A nanobody against an EfeO-type cupredoxin-like domain

The starting design is a nanobody of 118 residues that adopts no well-defined position on its target, an EfeO-type cupredoxin-like domain-containing protein from the Bacteroidota/Chlorobiota group. Every structure here, and every verdict on whether a swap strengthens, weakens or maintains binding, comes from computation rather than measurement.

The target sequence, possibly one domain of the protein: MTPEDGAGHGVTMQDGVQVVEITAGASGYEPGQITLQAGVPARLIFTRTTPSACLEQVMIPDFGIEATDLPMNEPVVIEFTPTEAGTFSFICGMNMQHGTLVVQS

The starting nanobody: QVQLVESGGGLVQAGGSLRLSCVVSGSISSNYVMGWYRQAPGKQRELVAAIASDGATRYVDSVKGRFTISKDNAKKTVYLQMNSLKPEDTADYFCNLEDLYNLDYQVWGQGTQVTVSS

Here is the predicted structure of the unmutated complex.
């Protein structure tokens, strides 16, 4: 069964931007998998809710997003346009927690 | 079941050095982060440095270049080498272990006091 794509994973469209809220919490990233459309600007809003040292930063290396601090309980906005379809990762600052970023054409 | 025992704190003059040790007893997972935190009177506990099971490290900006975190897997020990100490580094220093398979599971040591006199 093909999933209904990433539309059910908390992605909403706002003025042509793919907006996703992500919690960095006790179980890692929630949602742990995000599906985005290639060529459409994305806005990922991270909020850390755990004192984990690993989750204090997030990176998306394949899209040039360097380590970005996630202060406790404060939303942090990361924006980029995914230009290439594929399966990529967003990772914590120490590369010990991973989320999946699926980009569709 | 996991216990953390800190040692190496004490009184030191500004500009001096101390090496803190944190010995782990019990079984720990293969995926972890260990760190040193500090708490000065009237302040919140803050991260100082962390080291992951694969050796990756992280430091708070105020200690970069002065403090070095390291580990000895055979001795199940994590170290904090503190150089060029300042009075502002005076605090109770706590060792922490975070299990990356269950991020709510964190273990704390009882702390070791570092006092830096001018």
């Amino acid at each position: 069964m093909t999933p209904e794509d990433g539309a059910g994973h908390g992605v909403t469209m706002q003025d042509g931007v793919q907006v996703v809220e992500i919690t960095a919490g006790a179980s890692g990233y929630e949602p742990g998998q995000i599906t985005l459309q290639a060529g459409v600007p994305a806005r990922l809003i991270f909020t850390r809710t755990t004192p984990s040292a690993c989750l204090e930063q997030v990176m998306i290396p394949d899209f040039g997003i360097e380590a970005t601090d996630l202060p406790m309980n404060e939303p942090v906005v990361i924006e980029f346009t995914p230009t290439e379809a594929g399966t990529f990762s967003f990772i914590c600052g120490m590369n010990m927690q991973h989320g999946t970023l699926v980009v569709q054409s | 079941q996991v216990q953390l025992v800190e040692s190496g704190g004490g009184l030191v003059q500004a500009g001096g050095s101390l090496r803190l040790s944190c010995v782990v007893s019990g079984s720990i997972s293969s995926n972890y982060v260990m760190g040193w935190y500090r708490q000065a009177p009237g302040k919140q506990r803050e991260l100082v440095a962390a080291i992951a099971s694969d050796g990756a490290t992280r430091y708070v900006d105020s200690v970069k270049g002065r403090f070095t975190i390291s580990k000895d897997n055979a001795k199940k020990t994590v170290y904090l080498q503190m150089n060029s100490l300042k009075p502002e580094d005076t605090a109770d220093y706590f060792c922490n272990l975070e299990d990356l398979y269950n991020l709510d599971y964190q273990v704390w040591g009882q702390g070791t006091q570092v006092t830096v006199s001018s």

Residues are numbered sequentially along each chain, without an antibody numbering scheme. All swaps are in the nanobody, and each round is compared with the current lead, the best design up to that point.

The first round swaps L to Q at position 100, in CDR3, where the leucine has no reliable contacts to assign. The variant outperforms the start in silico and becomes the current lead. Q100 rests against target M96 and hydrogen bonds to target Q97 through both side chain and backbone. Its amide offers a directional interaction that leucine's side chain cannot, which may help settle the pose.

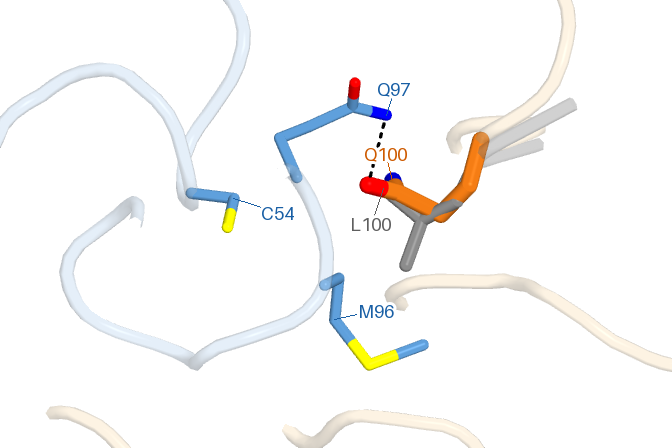
L to Q at position 100 beside target C54, M96 and Q97, with the old side chain gray, the new one orange and target residues blue. Only one of the repeated predictions is pictured each time, with dashes for its possible hydrogen bonds; the discussion ignores those that don't recur across predictions.

Next comes Y to R at position 32, in CDR1, where the tyrosine only grazes target M96. The swap is expected to hurt and is dropped. R32 finds no lasting partner on the target. So little contact is lost that the ring may matter more for supporting its own loop.

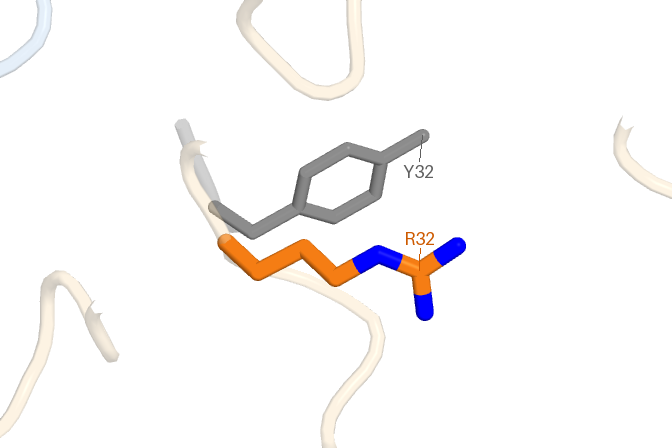
Y to R at position 32, with no target residue near enough to draw.

Two CDR3 swaps follow together, E to R at position 98 and Q to E at position 100. E98 lies against target S52 and hydrogen bonds to it and to the backbone of A53, while Q100 engages target M96 and Q97. The pair is predicted to destabilize the complex severely and is discarded. No dependable pose remains. Arginine cannot accept hydrogen bonds as a carboxylate does, and glutamate lacks glutamine's donor group, so either could be responsible.

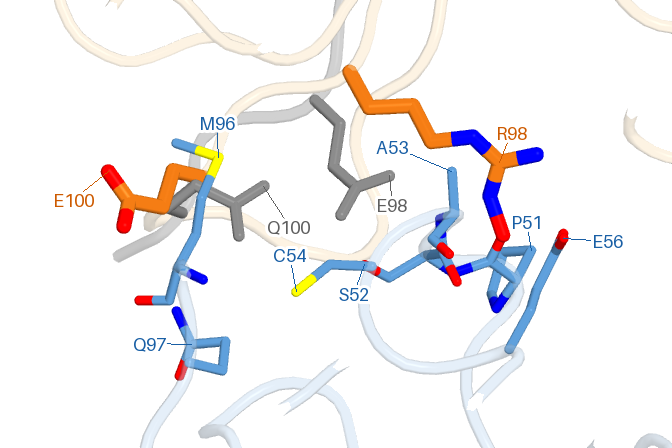
E to R at position 98 and Q to E at position 100, near target S52, A53, M96 and Q97.

Further along CDR3, Q to Y at position 106 replaces a residue that brushes target P51 and S52. This variant underperforms in silico, and the glutamine stays. Y106 does settle against P51, as aromatic rings often do with proline, so the contacts do not explain the loss.

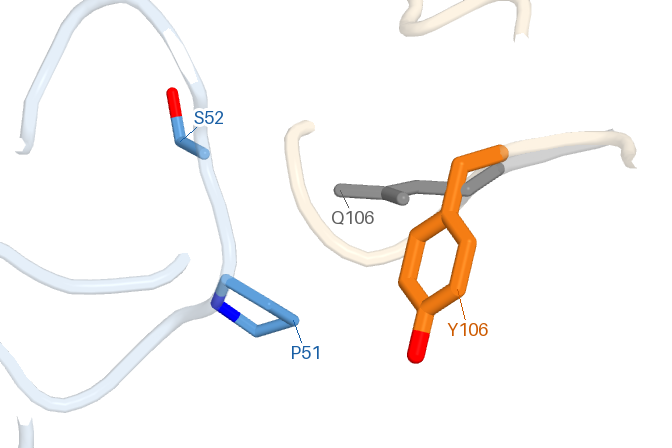
Q to Y at position 106, beside target P51 and S52.

In CDR2, A to Y at position 50 alters a residue that sits against target M94. The design is predicted to bind more weakly and is set aside. Its placement becomes uncertain, probably because a space suited to a methyl group cannot hold a phenol ring.

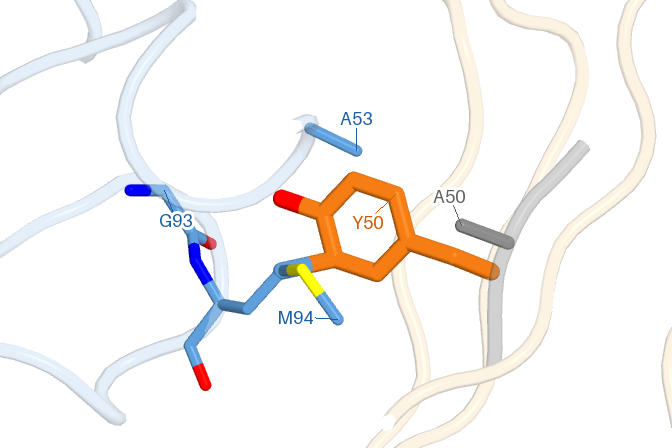
A to Y at position 50, near target A53, G93 and M94.

Another CDR2 round tries D to N at position 54, where the aspartate scarcely reaches target M96. The variant is predicted to bind much more tightly and takes over as the current lead. N54 hydrogen bonds to the backbone of target M94 and N95 and presses against M96. Elsewhere, nanobody N31, A56 and L103 gain contact with target M96, M94 and T50, respectively. Asparagine is nearly the same shape as aspartate, but it is neutral and can donate to backbone carbonyls, which likely lets the loop sit closer.

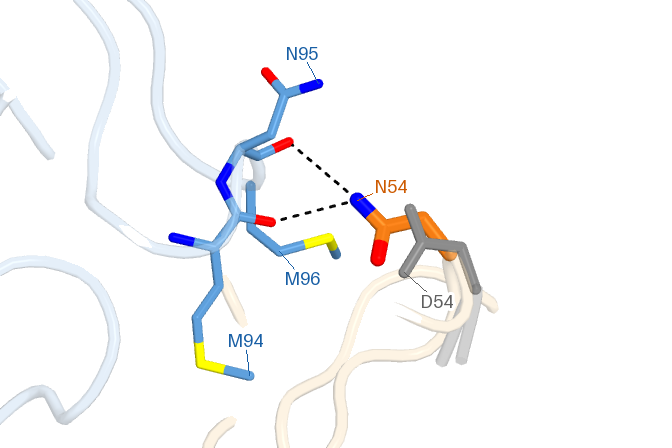
D to N at position 54, alongside target M94, N95 and M96.

The following swap is N to R at position 31, in CDR1, where the asparagine now leans on target M96. Predicted binding is essentially unchanged, and N31 remains. R31 keeps the contact and adds a hydrogen bond to the M96 backbone, a gain perhaps offset by the cost of ordering a long, flexible side chain.

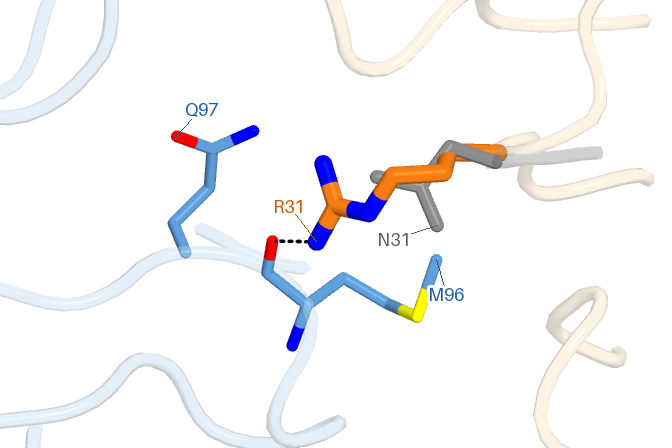
N to R at position 31, near target M96 and Q97.

Y to F at position 101 removes the hydroxyl from a CDR3 residue that barely meets target A26. The two designs perform alike in silico, so the lead stands. F101 is just as peripheral, suggesting that the hydroxyl contributes little.

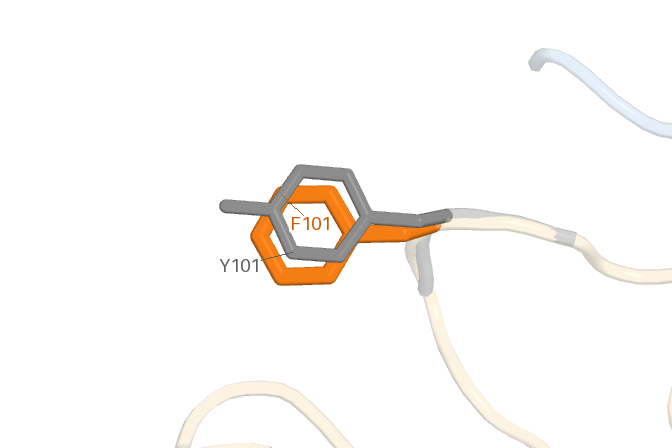
Y to F at position 101, with no target residue within drawing range.

D to E at position 104 lengthens a CDR3 residue that contacts target A26 and hydrogen bonds to target T50. The swap is expected neither to help nor to hurt, and is not kept. E104 still touches A26, but its bond to T50 disappears, as does one from the nanobody's L103 backbone. Nanobody Q106 gains a bond to the target's P51 backbone, which may compensate.

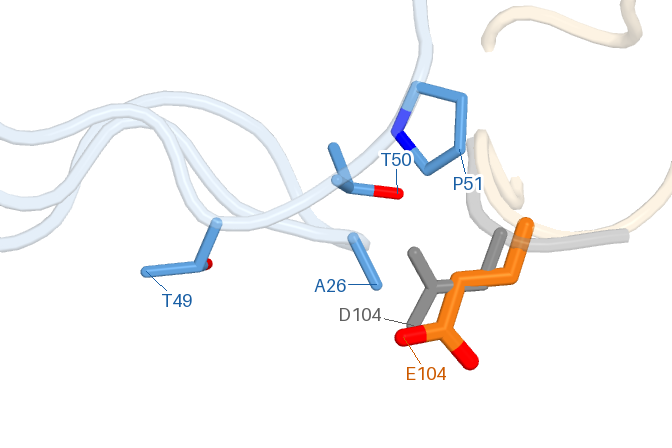
D to E at position 104, near target A26, T49, T50 and P51.

The next round combines E to S at position 98 with Q to N at position 106. E98 bonds to target S52 and A53, and Q106 rests on target P51 in the current lead. The variant underperforms badly in silico and is dropped. S98 only skims S52, and N106 only skims P51. Nanobody N31 also loses target M96, and N54 loses its bond to target N95. The shorter side chains probably cannot reach their partners, though their shares of the loss cannot be separated.

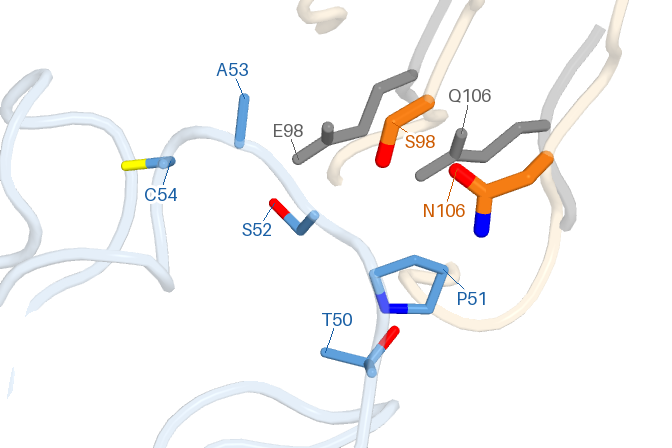
E to S at position 98 and Q to N at position 106, beside the target stretch from T50 to C54.

D to N at position 104 takes the charge off the residue that meets target A26 and T50. The modelled complex is about as stable as before, and the lead is retained. N104 keeps both contacts, while the L103 bond to target T50 again gives way to a Q106 bond to target P51. Negative charge appears unnecessary here.

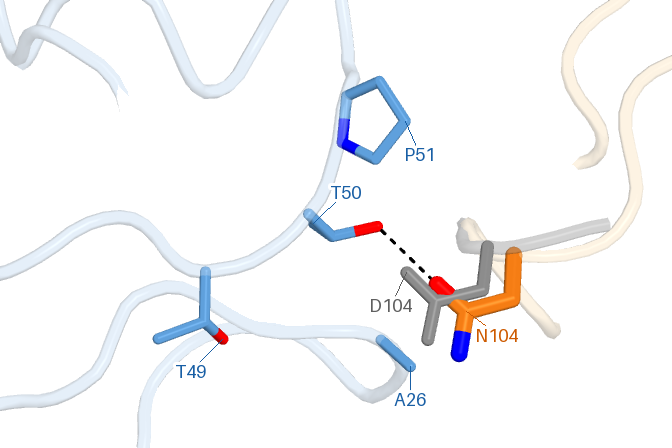
D to N at position 104, with target A26, T49, T50 and P51.

R to Q at position 58 is then paired with D to V at position 104. R58, in CDR2, lies against target E56, Q57 and M94 and forms a salt bridge with E56, while D104 meets target A26 and T50. Together the swaps are expected to hurt, and neither is adopted. Q58 retains only M94, V104 hardly touches A26, and nanobody L103 loses its contacts with T50. The missing salt bridge is a plausible cause, but valine may contribute too.

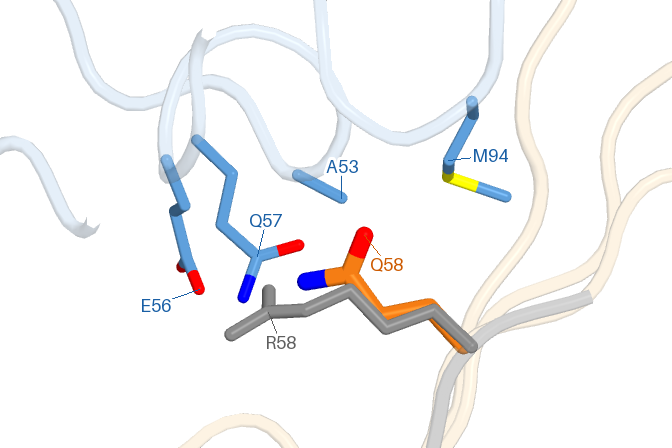
R to Q at position 58, near target A53, E56, Q57 and M94.

D to G at position 104 removes the side chain facing target A26 and T50 altogether. The variant roughly matches the current lead in silico and does not replace it. G104 barely reaches A26, nanobody N31 loses target M96, and L103 loses its bond to T50, while Q106 again bonds to target P51. The aspartate side chain seems dispensable.

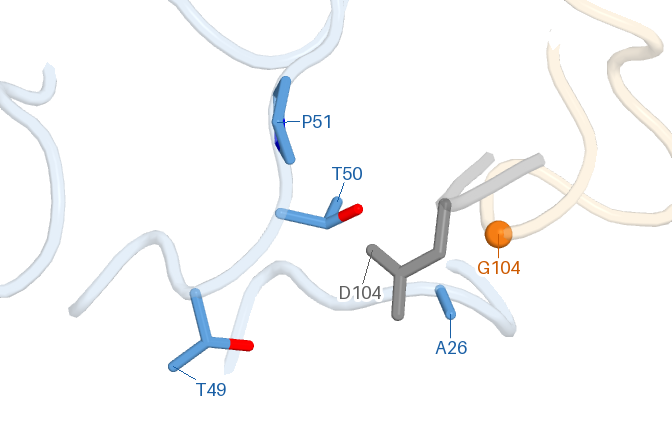
D to G at position 104, beside target A26, T49, T50 and P51.

Back in CDR2, S to R at position 53 enlarges a residue in faint contact with target M96. This is predicted to destabilize the complex, so serine stays. R53 makes no better contact. Although Q106 gains its bond to target P51, nanobody N31 loses target M96 and N54 loses its bond to target N95, suggesting that the bulk disturbs its neighbours.

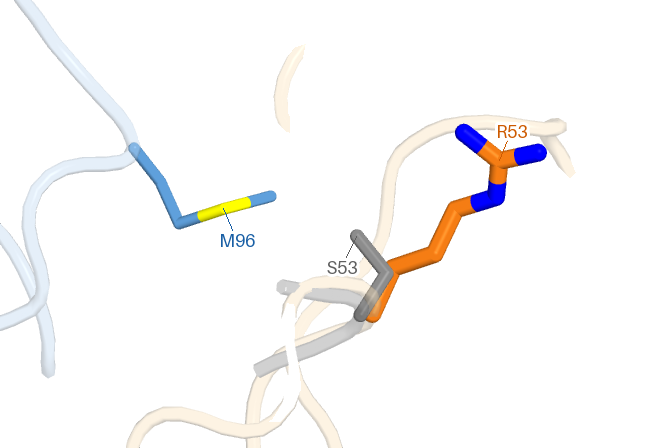
S to R at position 53, near target M96.

Another round joins N to D at position 54 with Q to G at position 100. N54 bonds to the backbone of target M94 and N95, Q100 bonds to target Q97, and both touch M96. Predicted binding is far weaker, and the pair is rejected. The nanobody no longer has a defined pose. An earlier lead held one with D54 and Q100, so losing the glutamine probably compounds the cost of restoring aspartate.

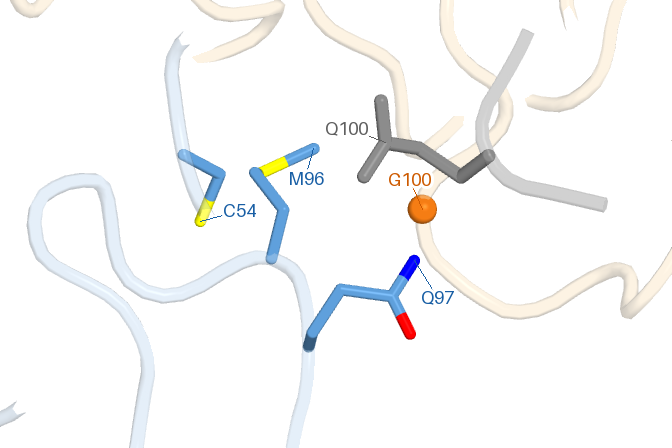
Q to G at position 100, near target C54, M96 and Q97.

In CDR1, V to R at position 33 replaces a side chain nestled against target M94. The swap is expected to hurt greatly and is not carried forward. No reliable pose is found, likely because a long, charged residue fits poorly into a snug hydrophobic contact.

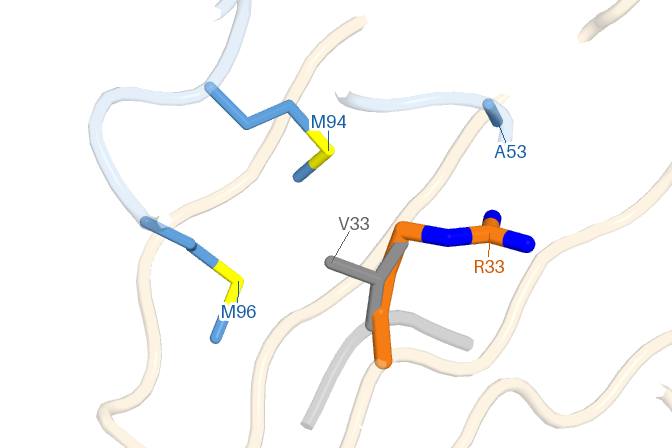
V to R at position 33, near target A53, M94 and M96.

N to R at position 31 returns, now with Q to H at position 106. The old residues rest on target M96 and P51, respectively. The combination outperforms the current lead in silico, and both swaps are kept. Each new residue holds its contact and hydrogen bonds to that partner's backbone, although nanobody L103 no longer packs against target T50. Since R31 alone made little difference, the gain points to histidine or to the pairing. A compact ring that can also donate a bond may suit P51 better than tyrosine does, but the bond alone is not the explanation, since Q106 formed one in variants that did not improve.

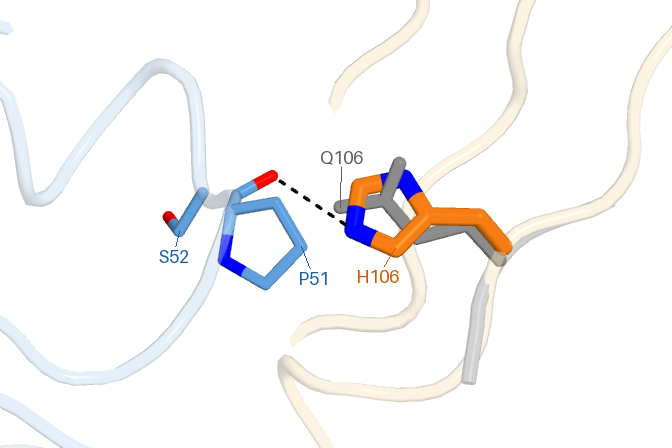
Q to H at position 106, beside target P51 and S52.

This design is the best overall. It carries R31, N54, Q100 and H106, has a confidently modelled interface, and is predicted to bind far more tightly than the start.

Its sequence: QVQLVESGGGLVQAGGSLRLSCVVSGSISSRYVMGWYRQAPGKQRELVAAIASNGATRYVDSVKGRFTISKDNAKKTVYLQMNSLKPEDTADYFCNLEDQYNLDYHVWGQGTQVTVSS

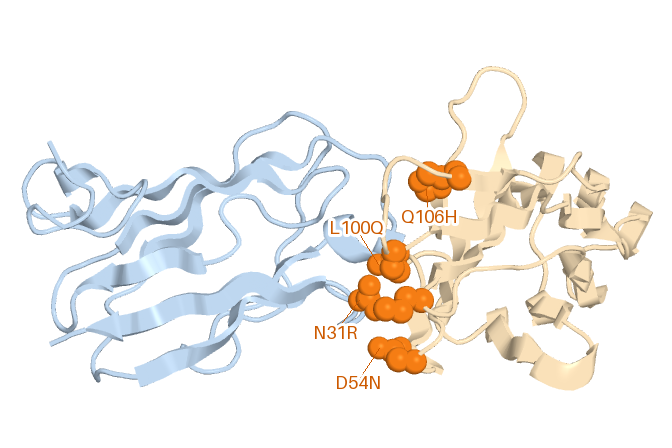
The whole final complex, with the target pale blue, the nanobody pale orange and the side chains that differ from the start as orange spheres.

On this target, the predictions favor a close fit around two loop methionines, with hydrogen bonds alongside. Target M94 is met by the nanobody's compact V33, A50 and A56, and target M96 by R31, A52, N54 and Q100. The clearest single gains come from neutral amides, N54 facing the backbone of target M94 and N95, and Q100 facing target Q97.

Along the target's P51 to E56 stretch, the favored designs keep an acid at position 98 for S52 and A53 and an arginine at position 58 for E56, though both were changed only in paired swaps. Histidine at position 106, accompanied by R31, suits target P51. Nanobody L47 and L103 add untested contacts, the former with target A53 and the latter with A26, S52, L55 and Q97. Position 104 tolerates E, N or G, and position 101 accepts F. The predictions argue against aspartate at 54, leucine at 100, tyrosine at 50 or 106, and arginine at 32, 33 or 53.